Designing a minibinder for a GntR family transcriptional regulator

The target is a GntR family transcriptional regulator, or possibly one domain of it: MIHLDLTSGTPPFTQIKRQIIDQISRGQLPVGEKLPPIRTLAQELGLAVNTVARSYRALEDEGYVVTQGRAGTRVSARAVSKEVALAHHAKAYVAIAREAGASDDEALDAIRAFLKDMP

The starting binder is an 81-residue helical miniprotein: SDEDELFLKILKEFRSMFKSILAASSSGDDDDDDDLSESDLIAKKLFKKAYKNAGDSKTKKAYRRAFEYFFGEEGLSFLLQ

Structure prediction before any mutation:
Amino acid sequence: MIHLDLTSGTPPFTQIKRQIIDQISRGQLPVGEKLPPIRTLAQELGLAVNTVARSYRALEDEGYVVTQGRAGTRVSARAVSKEVALAHHAKAYVAIAREAGASDDEALDAIRAFLKDMP
Amino acid sequence: SDEDELFLKILKEFRSMFKSILAASSSGDDDDDDDLSESDLIAKKLFKKAYKNAGDSKTKKAYRRAFEYFFGEEGLSFLLQ
């Protein structure tokens, strides 16, 4: 279920990608689950087909889905791996740190502090 | 705001026209890159014609915003040549 904010400053490409990643991480889209066909989703969302296609390509490049020709696009088993989970959360943290105005060193130091303090 | 309302109105128009384009071209193949590109190109040409027919700068600005939202930044390049 994708719900676009038409007045947000966030591009639709990014909104689609984030919502699918969230659904995968919450278990709402389990491994092997088929995503809607690109044309179907484009029609439902009212977006250019290439915008949806770009979102699906980015999800595949990041390890969340695999495309199997005419069989469509499905949630990859890799999507629940430690590697993908760490990358997802690290990207989210960097975005928050940049928004807060933290330097790279400040962002890294904060992580190092928690790694020392938490078991 | 008035600009947000105009943008949303134009975007709703784009969505309606695009739905018709997709319905007219629905020969059944999901995720076919050739069919996907053709529908977007037809839509770009049709929406660019609507943009060129807009009479005032406020409406043209709202069309540019809707174009970029719908097609992304490369779509804006198509619109402006």

The site centres on a target loop, Gly46, Leu47 and Ala48, between a helix bearing Arg39 through Leu45 and another beginning at Val49. Target Leu6 and Pro12 add a nonpolar patch. The binder meets this surface mainly with its first three helices. All structures and effects described here come from a structure prediction model, and real binding may differ. Each design edits the best binder so far, called the working design, and is compared with it.

The first design changes Leu8 to Ile and Lys19 to Arg, both in helix 1, and predicted binding is stronger. Ile8 still rests on target Leu6 but leaves Thr7. Where Lys19 merely lay against target Gln43, arginine hydrogen bonds to the backbone of Gln43 and Glu44. Its guanidinium group suits the carbonyls exposed at a helix end, although the two edits cannot be credited separately. Both enter the working design.

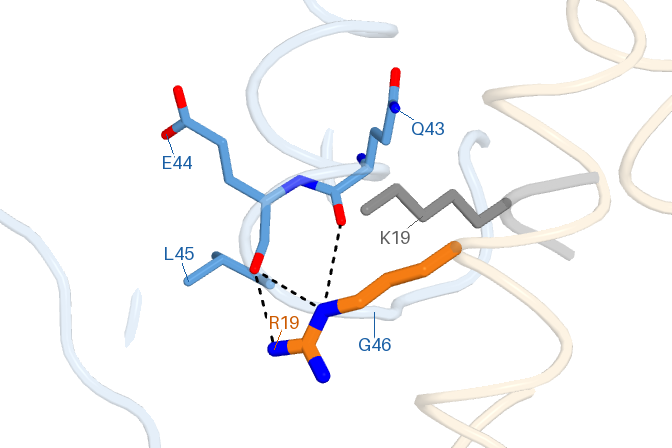
Binder Lys19 to Arg beside target Gln43 and Glu44, with the old side chain gray, the new one orange and target residues blue. Dashes in these pictures mark polar contacts in a single prediction; only those that persist from model to model count as bonds in the text.

With Leu22 to Ile in helix 1 and Asp35 to His in helix 2, computed binding goes up. Isoleucine keeps leucine's contacts with target Ala42, Gln43 and Val49, though a backbone hydrogen bond to Arg39 drops out. Neither residue at position 35 consistently reaches the target. The contacts do not explain the gain, but both edits are kept.

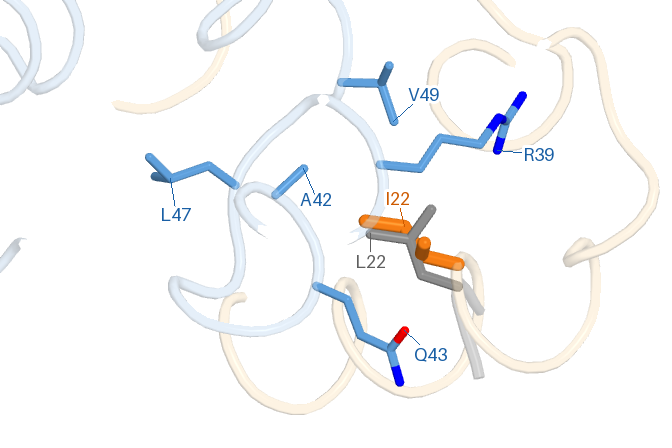
Binder Leu22 to Ile among target Arg39, Ala42, Gln43 and Val49.

Changing Phe18 to His in helix 1 is predicted to diminish binding. Phenylalanine lies across target Gly46, Leu47 and Ala48, whereas histidine reaches only Ala48, and binder Arg19 loses its bond to target Glu44. The smaller, more polar ring probably covers this nonpolar loop less well. The working design retains Phe18.

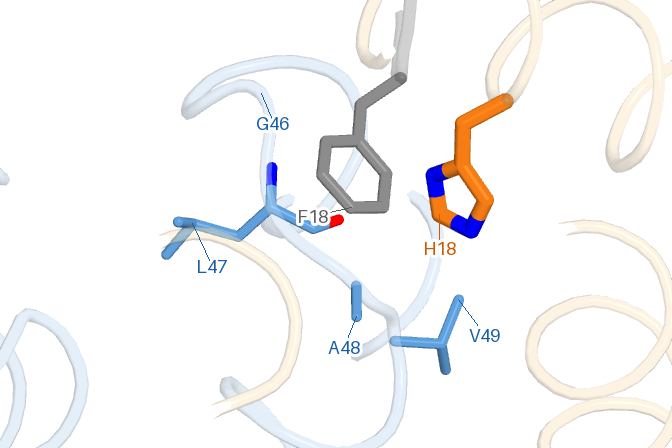
Binder Phe18 to His beside target Gly46, Leu47 and Ala48.

Arg15 to Val, also in helix 1, makes predicted binding much weaker. Arginine touches target Leu6 and Gly46 and hydrogen bonds to the backbone of Leu45. With valine, the model cannot place the binder reliably. A short hydrocarbon has neither the reach nor the donor groups of arginine, which likely accounts for the loss. The edit is discarded.

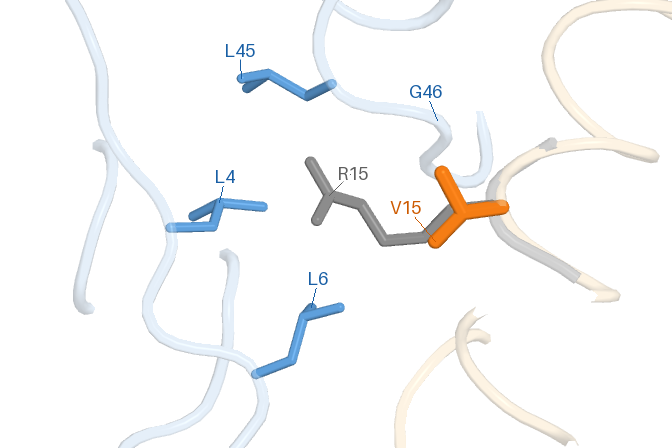
Binder Arg15 to Val near target Leu6, Leu45 and Gly46.

Pairing Phe18 to Trp with Asp34 to Phe is predicted to destabilize the complex greatly. No dependable arrangement of the two proteins emerges. Tryptophan may be too bulky for the space against the target loop. However, Asp34 in helix 2, despite making no lasting target contact, could matter to the binder's own structure. Neither edit is kept.

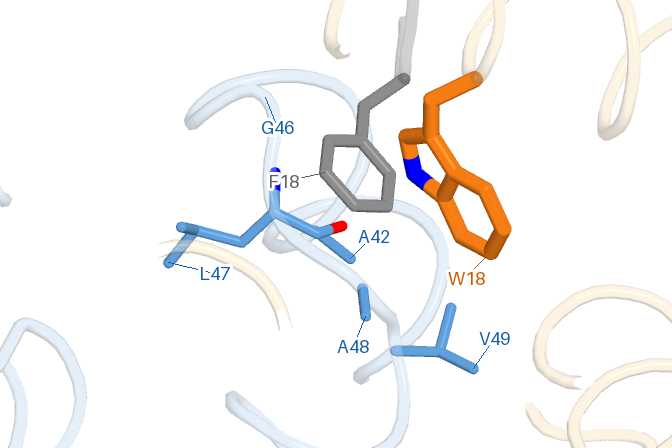
Binder Phe18 to Trp near target Ala42 and Gly46 through Val49.

When Arg19 to Lys is combined with Phe70 to Tyr in helix 3, computed binding goes down sharply. Lysine stays against target Gly46 but lacks arginine's bonds to the Gln43 and Glu44 backbone, and binder Ile8 and Lys12 part from target Leu6. Tyrosine preserves the contact with target Leu47 and the backbone bond to Thr51. The lost bonds point toward position 19, without clearing the added hydroxyl. Both edits are dropped.

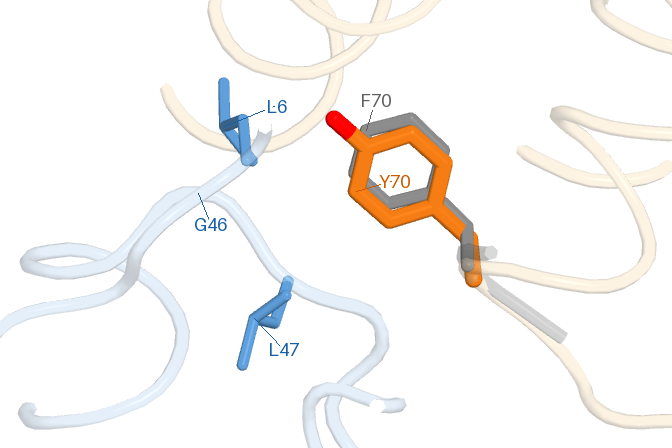
Binder Phe70 to Tyr beside target Leu6, Gly46 and Leu47.

The next design changes Phe7 to Tyr in helix 1 and Phe71 to Tyr in helix 3, and predicted binding is weaker. Tyr7 newly grazes target Leu6, but Tyr71 gives up phenylalanine's contact with Ala48. Binder Asp40 also loses its packing against target Ala48 and Val49. New hydrogen bonds elsewhere, including binder Tyr69 to target Gln15, apparently do not compensate. The working design stands.

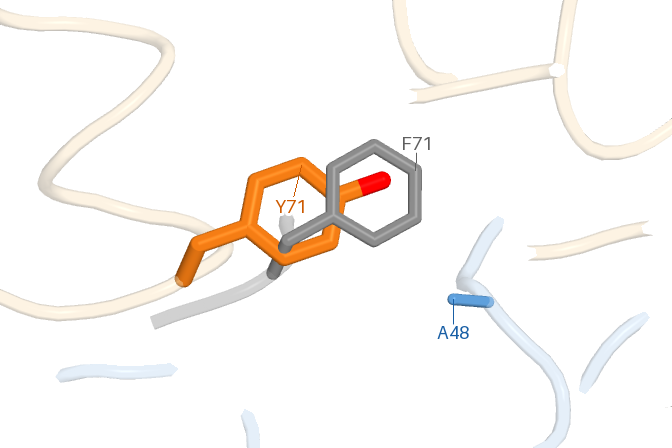
Binder Phe71 to Tyr next to target Ala48.

Phe18 to Met together with Ser37 to Asn in helix 2 is predicted to boost binding. Methionine spans target Gly46, Leu47 and Ala48 as the ring did. Asn37 brushes target Asn50, which serine did not, and binder Phe70 gains contact with target Ala48. A flexible nonpolar chain may follow the loop more closely, though either edit could be responsible. Both are carried forward.

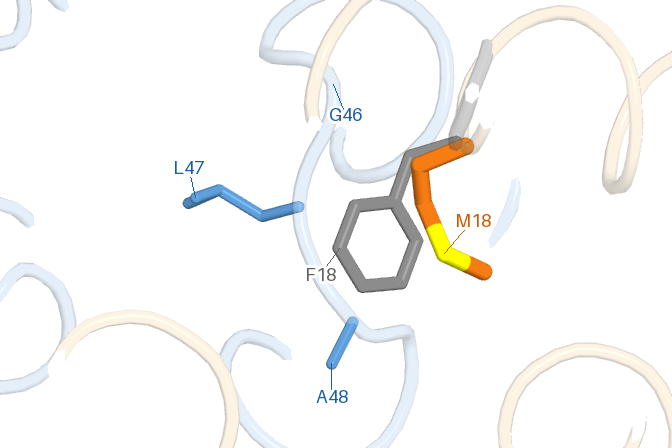
Binder Phe18 to Met against target Gly46, Leu47 and Ala48.

With Ala23 to Gly in helix 1 and Asp40 to Glu in helix 2, predicted binding is far weaker. Ala23 only skims target Gln43, but Asp40 sits against Ala48 and Val49 and hydrogen bonds to the backbone of Val49 and Asn50, capping the start of that target helix. The edited binder has no reliable placement. Glutamate may overshoot the cap, and glycine may loosen helix 1. Both edits are set aside.

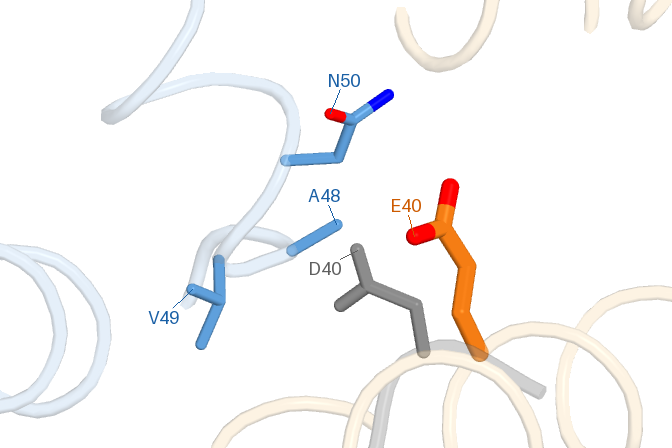
Binder Asp40 to Glu near target Ala48, Val49 and Asn50.

Met18 to Ile, made alone, sends computed binding down steeply. Isoleucine still meets target Gly46 and Leu47, but both it and binder Phe70 lose target Ala48. Nonpolar character is evidently not enough: a chain that branches next to the backbone seems unable to reach across the loop as methionine and phenylalanine do. Met18 stays.

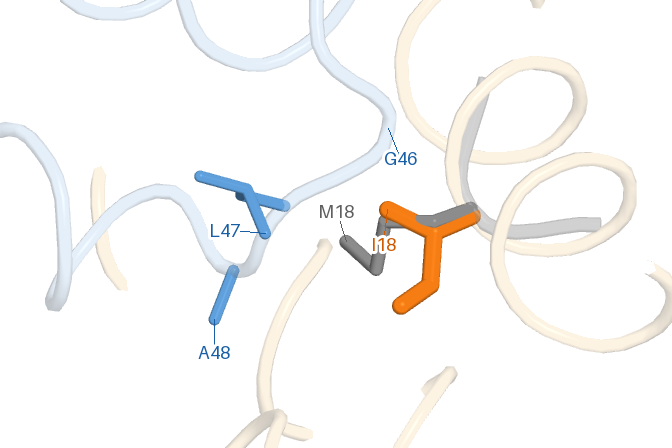
Binder Met18 to Ile beside target Gly46, Leu47 and Ala48.

Arg15 to Leu, with Asp29 to Tyr in a binder loop, is predicted to diminish binding severely. The model settles on no trustworthy complex. Asp29 has no regular target contact, whereas leucine cannot replace the hydrogen bond from Arg15 to the backbone of target Leu45. The earlier valine result makes position 15 the likelier cause. Neither edit is adopted.

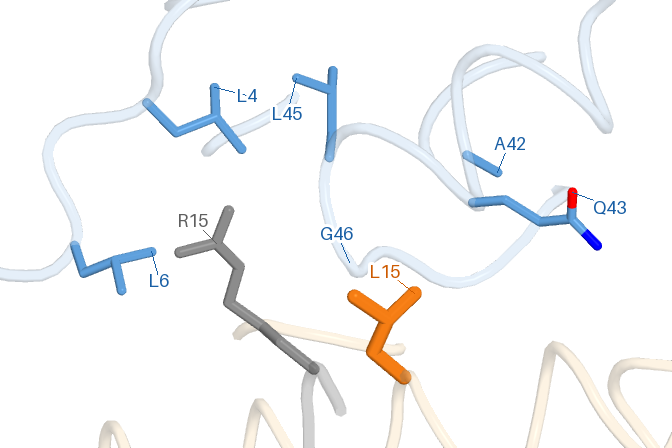
Binder Arg15 to Leu near target Leu6, Leu45 and Gly46.

Lys12 to Thr in helix 1 leaves predicted binding about the same. Lysine leans on target Leu6, while the shorter threonine hardly reaches it, suggesting that this contact contributes little. The working design keeps lysine.

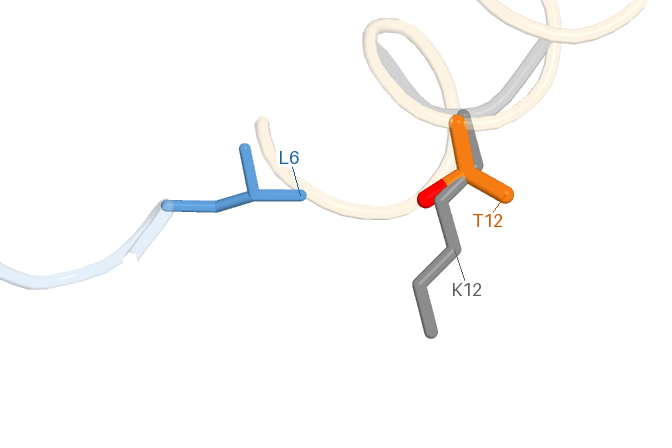
Binder Lys12 to Thr next to target Leu6.

Combining Asp29 to Asn with Asp40 to Glu is predicted to destabilize the complex greatly. Again the binder cannot be placed with confidence. Glu40 has now fared badly alongside two different edits, here a mild one at a position without a steady target contact. Though never tested alone, its extra methylene probably misaligns the carboxylate with the backbone NH groups of target Val49 and Asn50. Both edits are rejected.

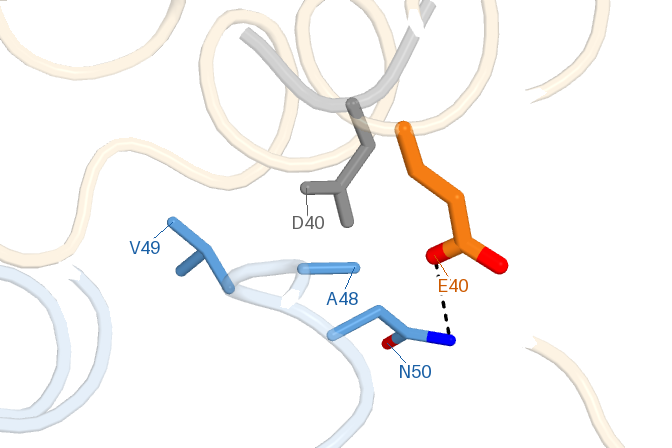
Binder Asp40 to Glu with target Ala48, Val49 and Asn50.

After Arg19 to Trp, computed binding goes far down. Arginine's bonds to the backbone of target Gln43 and Glu44 have no evident replacement, as no well-defined complex is predicted. A rigid indole probably cannot deliver a hydrogen bond donor to this helix end as arginine does. Arg19 remains.

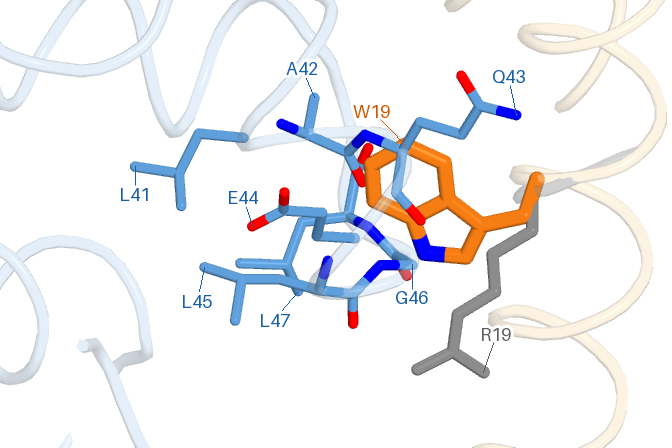
Binder Arg19 to Trp, overlaid on the earlier design's pose, near target Gln43, Glu44 and Gly46.

Changing Ile22 to Leu and Tyr69 to Phe leaves computed binding essentially level. Leucine keeps the contacts with target Ala42, Gln43 and Val49 and adds packing against Arg39. In helix 3, Phe69 covers target Leu6 and Pro12 as tyrosine did, so the hydroxyl appears dispensable. Elsewhere, binder Ser25 gains a bond to target Arg39 while binder Met18 loses target Ala48. The working design is unchanged.

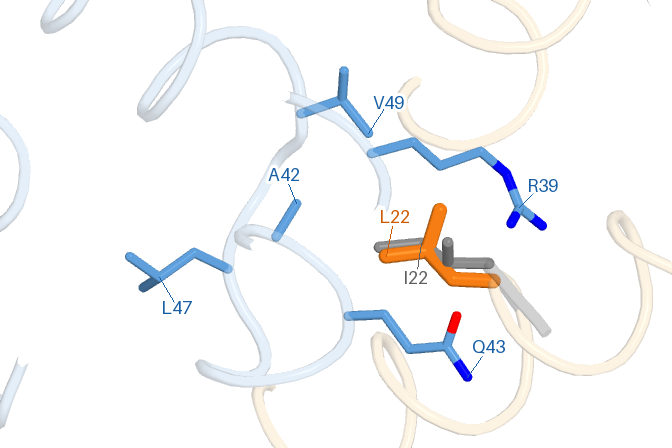
Binder Ile22 to Leu among target Arg39, Ala42, Gln43 and Val49.

Phe70 to Gln is predicted to stabilize the complex. Glutamine retains the contact with target Leu47 and the backbone bond to Thr51, and trades packing on Ala48 for hydrogen bonds to the backbone of Gly46 and Ala48. Its amide can both donate and accept, so it likely satisfies loop backbone groups that phenylalanine and tyrosine did not. Binder Tyr69 also reaches target Leu47, and binder Glu74 forms a salt bridge with target Arg54. The edit joins the working design.

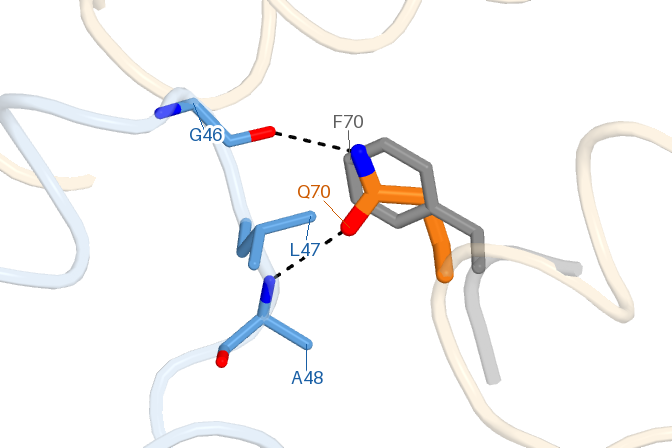
Binder Phe70 to Gln beside target Gly46, Leu47 and Ala48.

With Arg19 to Ile and Ile22 to Met, predicted binding is much weaker. Ile19 touches target Gly46, but its side chain cannot bond to the Gln43 and Glu44 backbone, and Met22 loses target Val49. Binder Arg15 and Met18 also slip off target Leu6 and Leu47, respectively. The result fits the other losses of Arg19, although methionine may share the blame. Neither edit is retained.

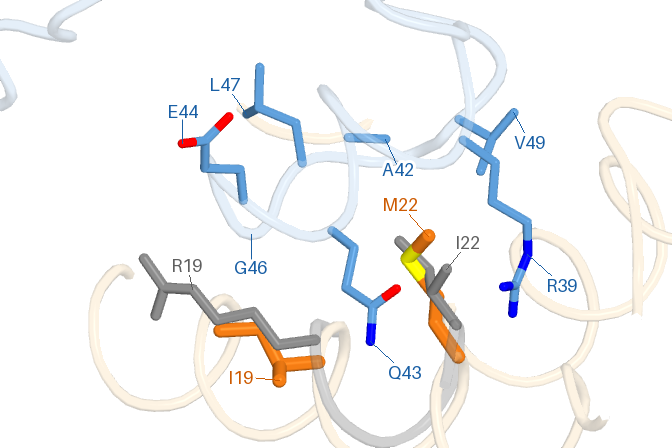
Binder Arg19 to Ile and Ile22 to Met near target Ala42, Gln43, Glu44, Gly46 and Val49.

The best design overall carries Ile8, Met18, Arg19, Ile22, His35, Asn37 and Gln70. Its interface is modelled with confidence, and its predicted binding is much stronger than that of the starting binder. Its sequence is: SDEDELFIKILKEFRSMMRSIIAASSSGDDDDDDHLNESDLIAKKLFKKAYKNAGDSKTKKAYRRAFEYQFGEEGLSFLLQ

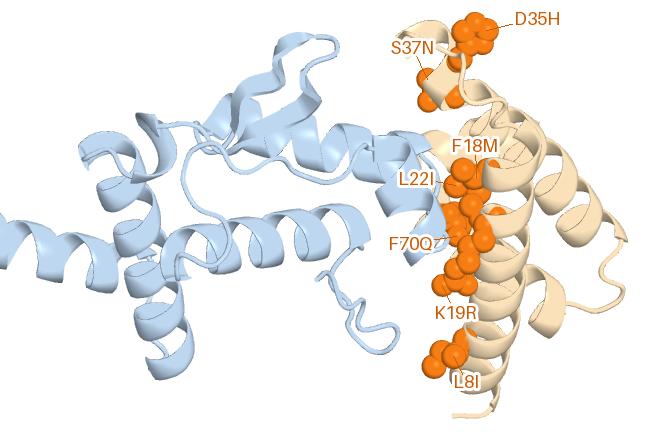
The whole final complex, with the target pale blue, the binder pale orange and side chains that differ from the start as orange spheres.

The predictions favor a binder that hydrogen bonds to the exposed backbone in and around the target's Gly46 to Ala48 loop. Arginines at binder positions 15 and 19 engage the end of one target helix, aspartate at 40 caps the start of the next, and glutamine at 70 bonds to the loop between them.

Around these polar anchors, the predictions favor well-fitted nonpolar side chains on the binder: methionine or phenylalanine at 18 across the loop, isoleucine or leucine at 22 against target Ala42 and Val49, an aromatic ring at 69 over target Leu6 and Pro12, and probably phenylalanine at 71 on target Ala48. They argue against hydrophobic replacements for either arginine and against histidine or isoleucine at 18. On the less direct evidence of paired edits, tryptophan at 18 and glutamate at 40 are also best avoided.